The target is an FMN reductase from Bacteroidota.

Target sequence: MSKTAVIFGSSRSEGNTASLAHYIGQQLIAPVFAVGEVSIAPYHYEHIYPAEDGYYALMEQLVKYDRWIMLTPVYWYTMSAQLKLFWDRKSDLLRVRKDLGGKLSGTKLWVICCSSDASEYDHFFTPFRLSAAYLNMDYQNDLHLWGGRVVALMPEVKMRLDAWLEKEFS

Starting binder: SREEAENYLQSLVNLAEKFTEEEIEERLKRYFEHFPDLTDEELEELADMLAEKNQRVLKVFERVRAQ

The two are predicted to dock like this:
Amino acid sequence: MSKTAVIFGSSRSEGNTASLAHYIGQQLIAPVFAVGEVSIAPYHYEHIYPAEDGYYALMEQLVKYDRWIMLTPVYWYTMSAQLKLFWDRKSDLLRVRKDLGGKLSGTKLWVICCSSDASEYDHFFTPFRLSAAYLNMDYQNDLHLWGGRVVALMPEVKMRLDAWLEKEFS
Amino acid sequence: SREEAENYLQSLVNLAEKFTEEEIEERLKRYFEHFPDLTDEELEELADMLAEKNQRVLKVFERVRAQ
């Protein structure tokens, strides 16, 4: 059965990205995973991590979901540091936890970025598409949303997002 | 699952200030339809969580639960 997880990484647990993630979770009746609230150490060549490192426990939950929607604000033309920590640790899944890495194969991926202005970020999603291909994930589509702190809850943005979700997840 | 049901309620709590009471009620009706197999014990545990986190959501949760 198809199961959807909403995953977001931002510098704040209560910001525009977080609000958008929770709204999507409400619309799709899907759990929301805030990776910035999990202790995730940066990737280490020798795979040595503090006892409180939570990456593998998080991944053990996430591989139960074959549909991932990842959200990030645009920080300096790329993903947040919090999401980047999560994404970089995929290297461990190719070596020390191949059992988890193998479970990503065929997982469908959508990516949403959020910014305050309507600037176009021509290459923003390329790292996600390339990473997904490398992991044998099935990259579906992406979306750029913009406008102040409450853009996700403004009626026009809400209506566009709801239509996009229906199109992508119906 | 009980864990997914809890995650959904936490998500609603995080949005509660952005929703009217009517919007919260609509979402909780969908919630009970989606998680029909929660036991009375599980529902009490979830209500206790809401009591600590958001009284406004708790009020509507108990109202919808009672119908």

All structures and binding changes described here are computed predictions, and none has been checked by measurement.

## Mutant 1: L15N

L15N puts a polar amide in place of Leu15, in the binder's first helix. The starting design has no reliable placement on the target, so the leucine has no known partners. The mutant is predicted to bind worse and is dropped. It cannot be placed reliably either, leaving no contacts to explain the result.

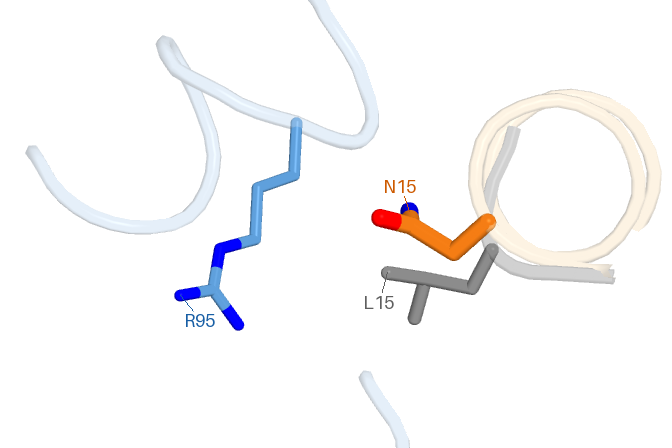
L15N near target Arg95, with the old binder laid onto the new pose; the old side chain is gray, the new one orange and target residues blue. In every panel, a dashed line is a polar contact in that particular model; a bond that most other predictions lack is treated as absent in the text.

## Mutant 2: Y31F

Y31F removes the hydroxyl from Tyr31 in the binder's second helix, again with no trustworthy contacts to start from. Computed binding goes up, and this becomes the working design. The binder now settles into a definite position, yet Phe31 makes no consistent contact with the target. The benefit may be indirect, perhaps through the way the binder's helices fit together.

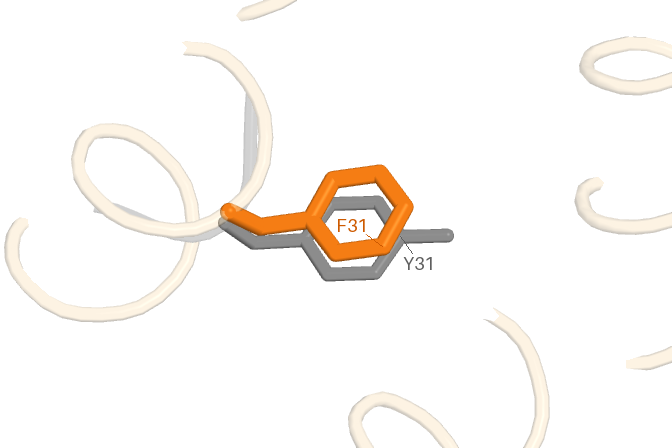
Y31F, with no target residue close enough to be drawn.

## Mutant 3: S11R

Ser11, in the binder's first helix, lies against target His22 and hydrogen bonds to it. S11R substitutes a long, positively charged side chain. Predicted binding is sharply reduced, so serine stays. The complex loses its defined arrangement, plausibly because arginine cannot fit where serine did.

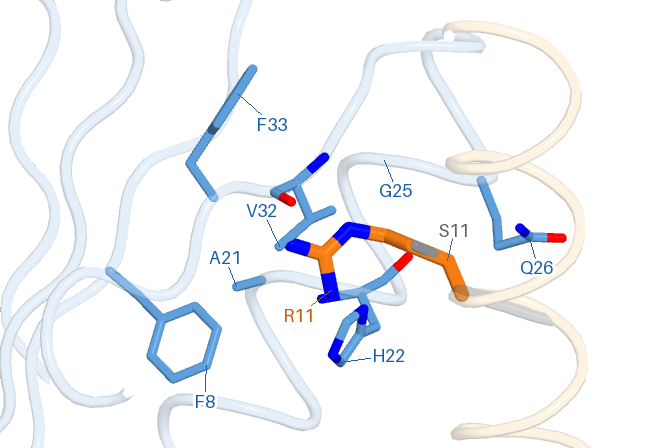
S11R laid onto the earlier design's pose, near target His22, Gly25, Gln26 and Val32.

## Mutant 4: S11N

S11N offers target His22 an amide in place of the binder's serine hydroxyl. The mutant is inferior by the score and is set aside. Asn11 keeps the hydrogen bond to His22, touches target Gln26 and bonds to the backbone of target Ala30, but binder Glu4 loses its hydrogen bond to target Tyr65. Making room for the larger residue may shift the helix at a cost elsewhere.

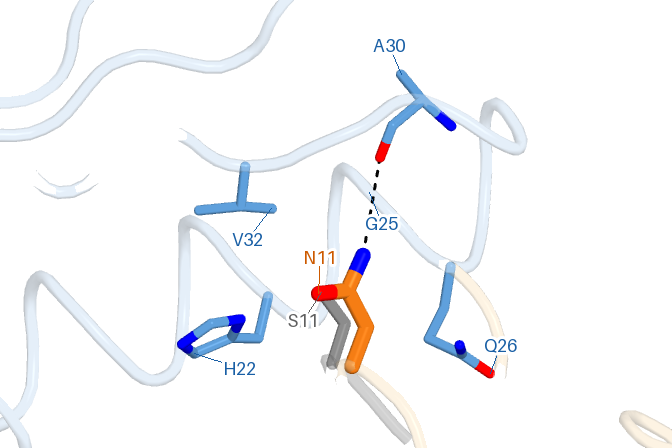
S11N beside target His22, Gln26 and Ala30.

## Mutant 5: E4R and R27W

Binder Glu4, early in the first helix, forms a salt bridge with target Lys3 and a hydrogen bond with target Tyr65. Binder Arg27, in the second helix, hydrogen bonds to target Gln27. With E4R and R27W together, computed binding goes down steeply, and both are discarded. No dependable pose remains. A positive charge facing Lys3 and a bulky ring replacing a polar contact could each be responsible.

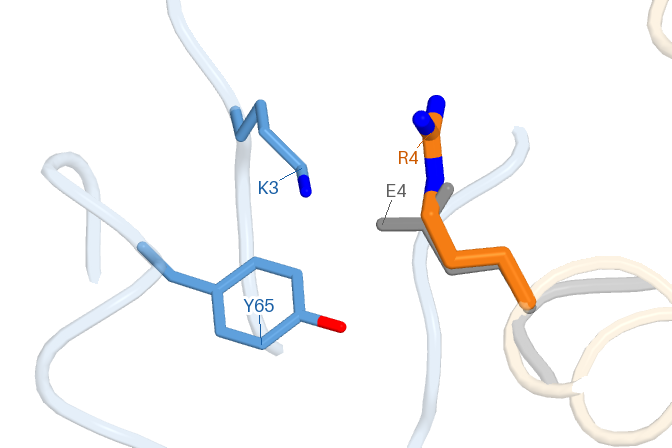
E4R laid onto the earlier design's pose, beside target Lys3 and Tyr65.

## Mutant 6: L15N

L15N is now applied to the design carrying Phe31, where binder Leu15 rests against Ser19, His22 and Tyr23 on a target helix. This mutant is predicted to bind much worse, and leucine is kept. The binder's position becomes uncertain. Asparagine is shorter and polar, and probably cannot replace the nonpolar surface that leucine presents to the two rings.

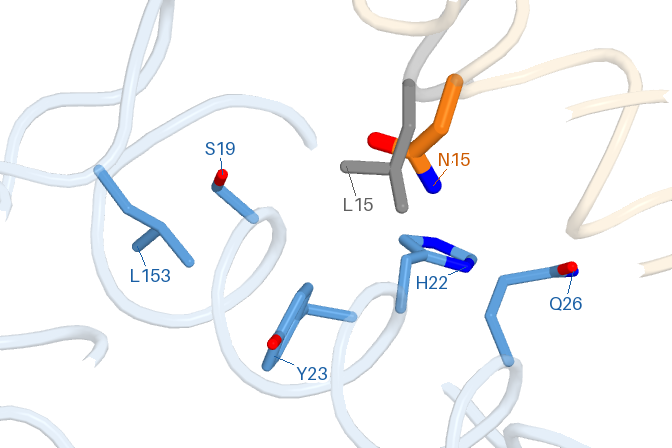
L15N among target Ser19, His22, Tyr23, Gln26 and Leu153.

## Mutant 7: S11A

S11A removes only the hydroxyl with which binder Ser11 bonds to target His22. Predicted binding is greatly reduced, and the edit is rejected. The model no longer finds a convincing placement. Since alanine should fit wherever serine does, the hydrogen bond itself appears to matter.

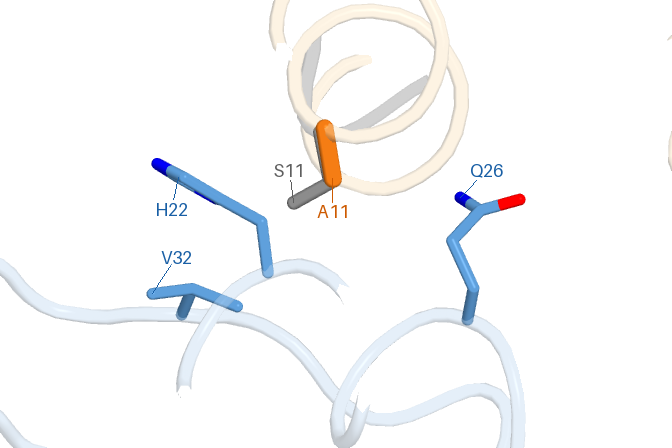
S11A near target His22, Gln26 and Val32.

## Mutant 8: S11Y

S11Y replaces binder Ser11, the partner of target His22, with a residue whose hydroxyl sits on an aromatic ring. By the score it is far inferior, and the working design stands. The docking is again unresolved. Tyrosine likely holds its hydroxyl too far out and crowds the target helix.

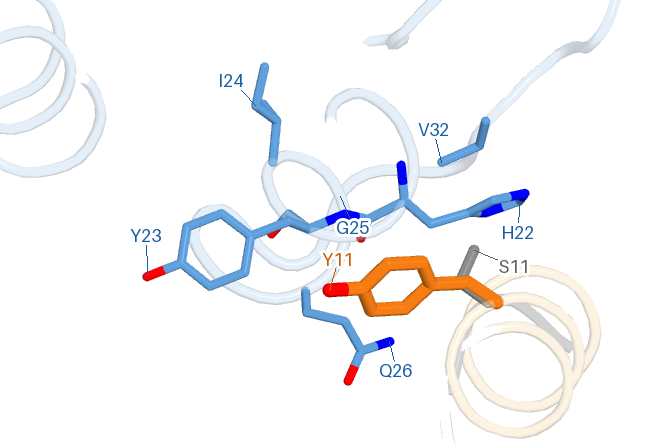
S11Y laid onto the earlier design's pose, near target His22, Gly25, Gln26 and Val32.

## Mutant 9: N7R

Asn7, in the binder's first helix, touches target Pro31 and hydrogen bonds to the backbone of target Val32. N7R lengthens it and adds a positive charge. The mutant is predicted to bind better and becomes the working design. Arg7 keeps both contacts and also reaches target Phe33, while binder Glu4 now nestles against target Tyr65. Arginine seems suited to this strand because it can donate a hydrogen bond while laying its long side chain along the nearby rings.

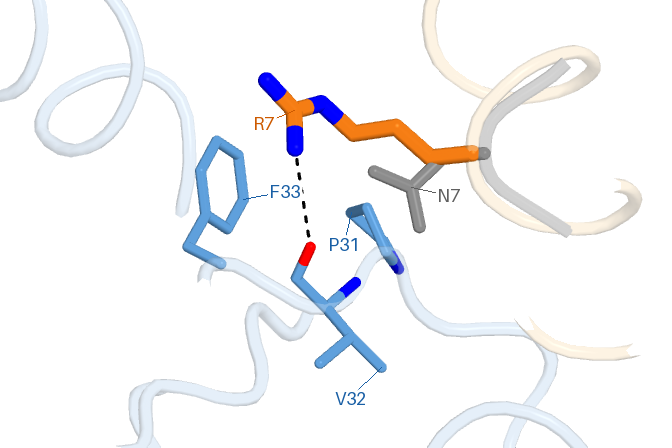
N7R against target Pro31, Val32 and Phe33.

## Mutant 10: F35Q

Phe35, in the loop after the binder's second helix, leans on target Ile29. F35Q trades its ring for a polar amide. Computed binding goes down, so phenylalanine remains. Gln35 has no lasting contact with the target, suggesting that Ile29 needs a hydrophobic partner here.

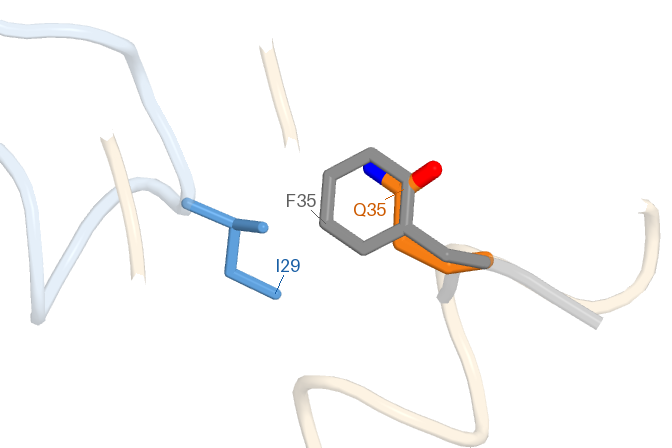
F35Q near target Ile29.

## Mutant 11: E4W

E4W puts a large aromatic residue in place of binder Glu4, which pairs with target Lys3 and both touches and bonds to target Tyr65. Predicted binding is reduced, and the edit is not kept. Trp4 lies against target Lys3 and Pro31 and bonds to the backbone of target Ile29. Farther along, binder Asn14 loses its bond to target His22 and binder Leu15 leaves target Ser19. The new contacts apparently cannot repay the lost salt bridge and these disturbances.

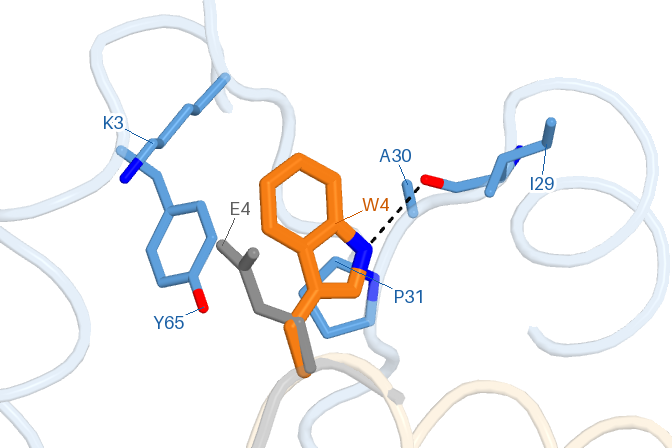
E4W among target Lys3, Ile29, Pro31 and Tyr65.

## Mutant 12: R7F and L15I

R7F replaces the binder arginine that spans target Pro31, Val32 and Phe33. L15I reshapes the binder leucine facing target Ser19, His22 and Tyr23. The pair is predicted to bind worse, and neither edit is retained. Ile15 keeps leucine's partners, but Phe7 holds only Pro31 and cannot donate the bond to Val32. Binder Glu4 also loses its hold on target Tyr65, and binder Asn14 its bond to His22. These losses point toward R7F, though the edits are not tested separately.

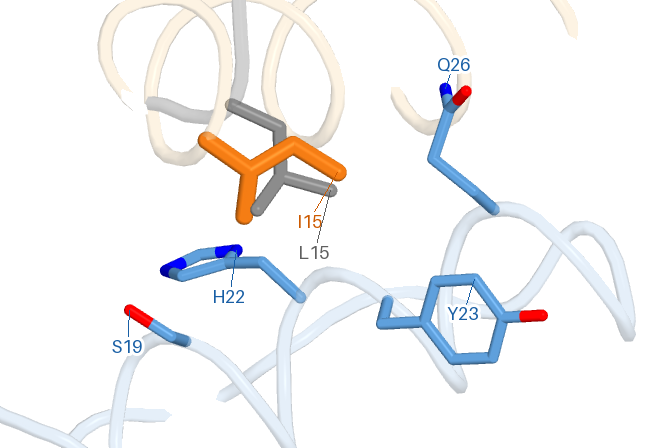
L15I beside target Ser19, His22, Tyr23 and Gln26.

## Mutant 13: K18I

Lys18, late in the binder's first helix, contacts target Leu153. K18I makes it branched and hydrophobic. The mutant is inferior by the score and is dropped. Ile18 still touches Leu153, so the contacts do not explain the decline, but making this position nonpolar is evidently not enough.

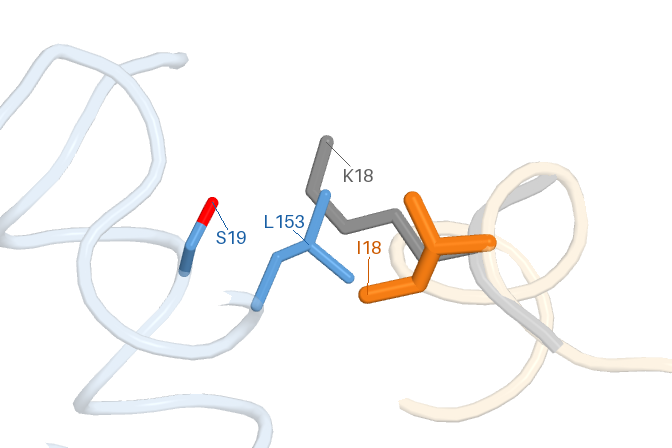
K18I near target Ser19 and Leu153.

## Mutant 14: N14A and K18F

N14A trims binder Asn14, which touches and hydrogen bonds to target His22. K18F gives the binder a ring in place of the lysine beside target Leu153. Computed binding goes up substantially, and both edits enter the working design. Ala14 stays against His22 without the hydrogen bond, Phe18 reaches target Val150, and binder Arg27 gains a bond to target Gln26. The ring may cover this hydrophobic patch better than isoleucine does, and alanine may steady the helix, but neither edit can be credited alone.

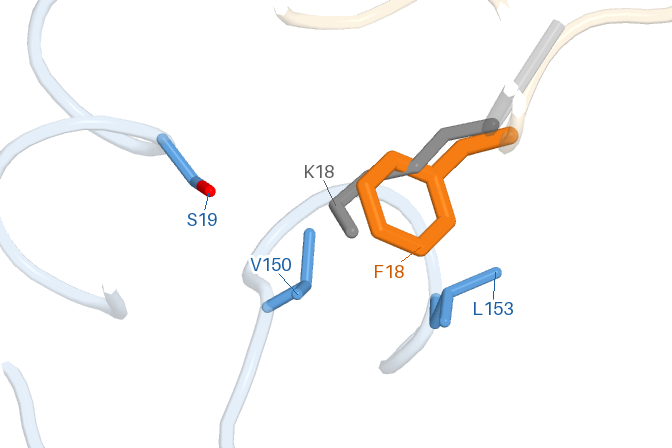
K18F near target Ser19, Val150 and Leu153.

## Mutant 15: E4Q

E4Q keeps the shape of binder Glu4, the partner of target Lys3 and Tyr65, while removing its charge. Predicted binding is reduced, so glutamate stays. Gln4 only grazes those two residues. This near match in shape is good evidence that the negative charge holds the contact together.

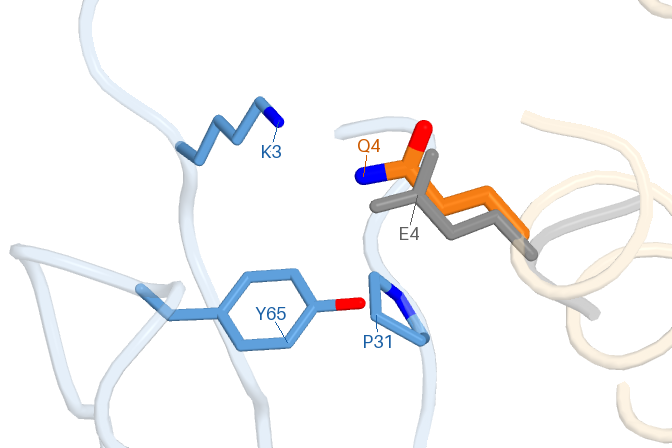
E4Q near target Lys3, Pro31 and Tyr65.

## Mutant 16: S11V

Binder Ser11 now touches target Gln26 as well as bonding to target His22. S11V makes it branched and nonpolar. The mutant is predicted to bind far worse and is discarded. No clear pose survives, probably because valine both adds bulk and removes the hydrogen bond. Of the replacements tried here, only asparagine keeps that bond, and it costs the least.

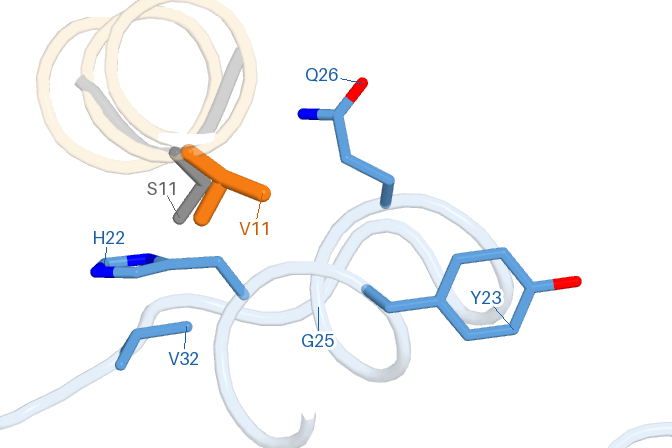
S11V laid onto the earlier design's pose, near target His22, Gly25 and Gln26.

## Mutant 17: R2Y and E3D

R2Y and E3D alter the start of the binder's first helix, where Arg2 has no regular target partner and Glu3 just brushes target Gln61. Predicted binding is improved, and both edits are carried forward. Tyr2 likewise lacks a regular partner, and Asp3 meets Gln61 just as lightly. The contacts explain neither the gain nor which edit supplies it.

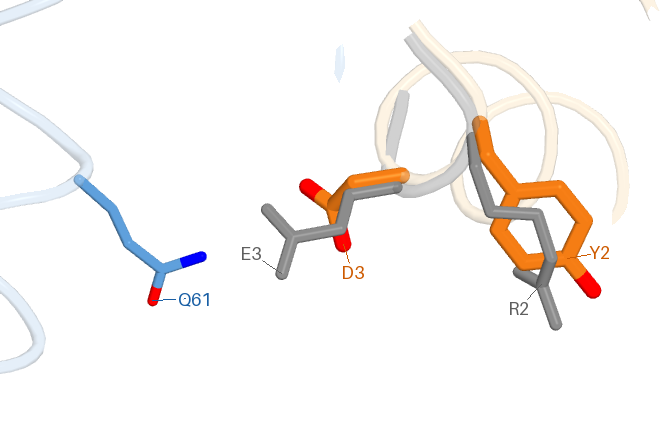
R2Y and E3D, with target Gln61.

## Mutant 18: E4P

E4P puts proline in place of binder Glu4, still paired with target Lys3 and Tyr65. Computed binding goes down, and the working design is unchanged. Pro4 only skims target Pro31 and Tyr65. Binder Tyr2 picks up contacts with target Phe33 and Gln61, but these seem too little to offset the missing salt bridge and hydrogen bond.

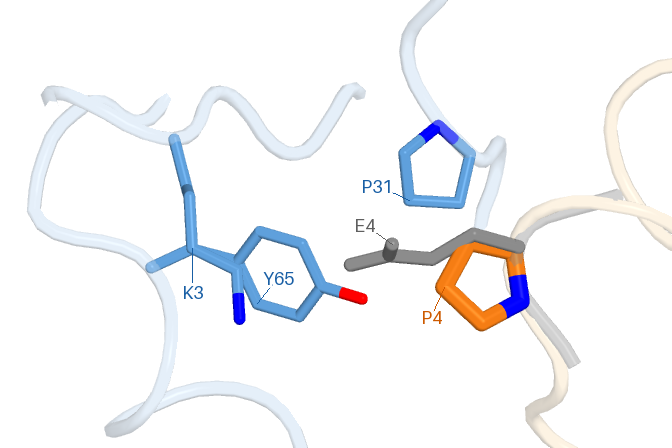
E4P near target Lys3, Pro31 and Tyr65.

## Mutant 19: D3E and E4H

D3E restores glutamate at binder position 3, on the fringe of target Gln61, while E4H replaces the binder acid that holds target Lys3 and Tyr65. The pair is inferior by the score and is not adopted. Glu3 remains marginal. His4 turns to target Ile29 and Pro31, bonding to the Ile29 backbone, and binder Arg27 no longer lies against target Gln26. The lost salt bridge fits the other results at position 4, although D3E may contribute.

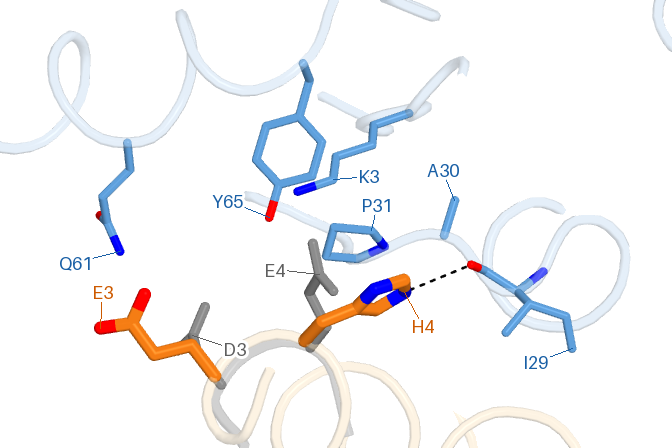
D3E and E4H among target Lys3, Ile29, Pro31, Gln61 and Tyr65.

## What this target wants from a binder

The best design is mutant 17, which carries R2Y, E3D, N7R, N14A, K18F and Y31F. It has a well-defined modelled interface and is predicted to bind far better than the start.

Final binder: SYDEAERYLQSLVALAEFFTEEEIEERLKRFFEHFPDLTDEELEELADMLAEKNQRVLKVFERVRAQ

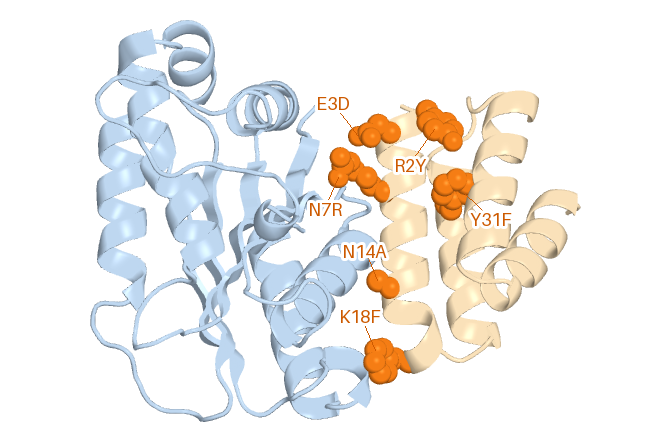
The final complex, with the target pale blue, the binder pale orange and side chains that differ from the start as orange spheres.

The predictions favor a first helix with precise polar contacts at one end and hydrophobic ones at the other. Binder position 4 prefers glutamate, for target Lys3 and Tyr65. Position 7 prefers arginine, which bonds to the target's Val32 backbone and covers Pro31 and Phe33. Position 11 needs a small hydrogen-bonding side chain for target His22, with serine the best tried. Leucine at 15 suits target Ser19, His22 and Tyr23. Alanine at 14 and phenylalanine at 18 are favored as a pair, with the ring meeting target Val150 and Leu153 in the final model.

The binder's second helix and following loop gather around target Gln26, Gln27 and Ile29. Binder Arg27 and Arg30 supply hydrogen bonds to the glutamines, while His34 and Phe35 cover Ile29, aided by Tyr8 and Leu12 from the first helix around this same patch. Of these, only Phe35 is tested alone. Phe31 and the Tyr2 and Asp3 pair are also favored, though their contacts do not show why.

The predictions argue against removing the charge at binder position 4, enlarging Ser11 or taking away its hydroxyl, and putting polar amides at 15 or 35. New contacts that come at the expense of these anchors do not improve computed binding.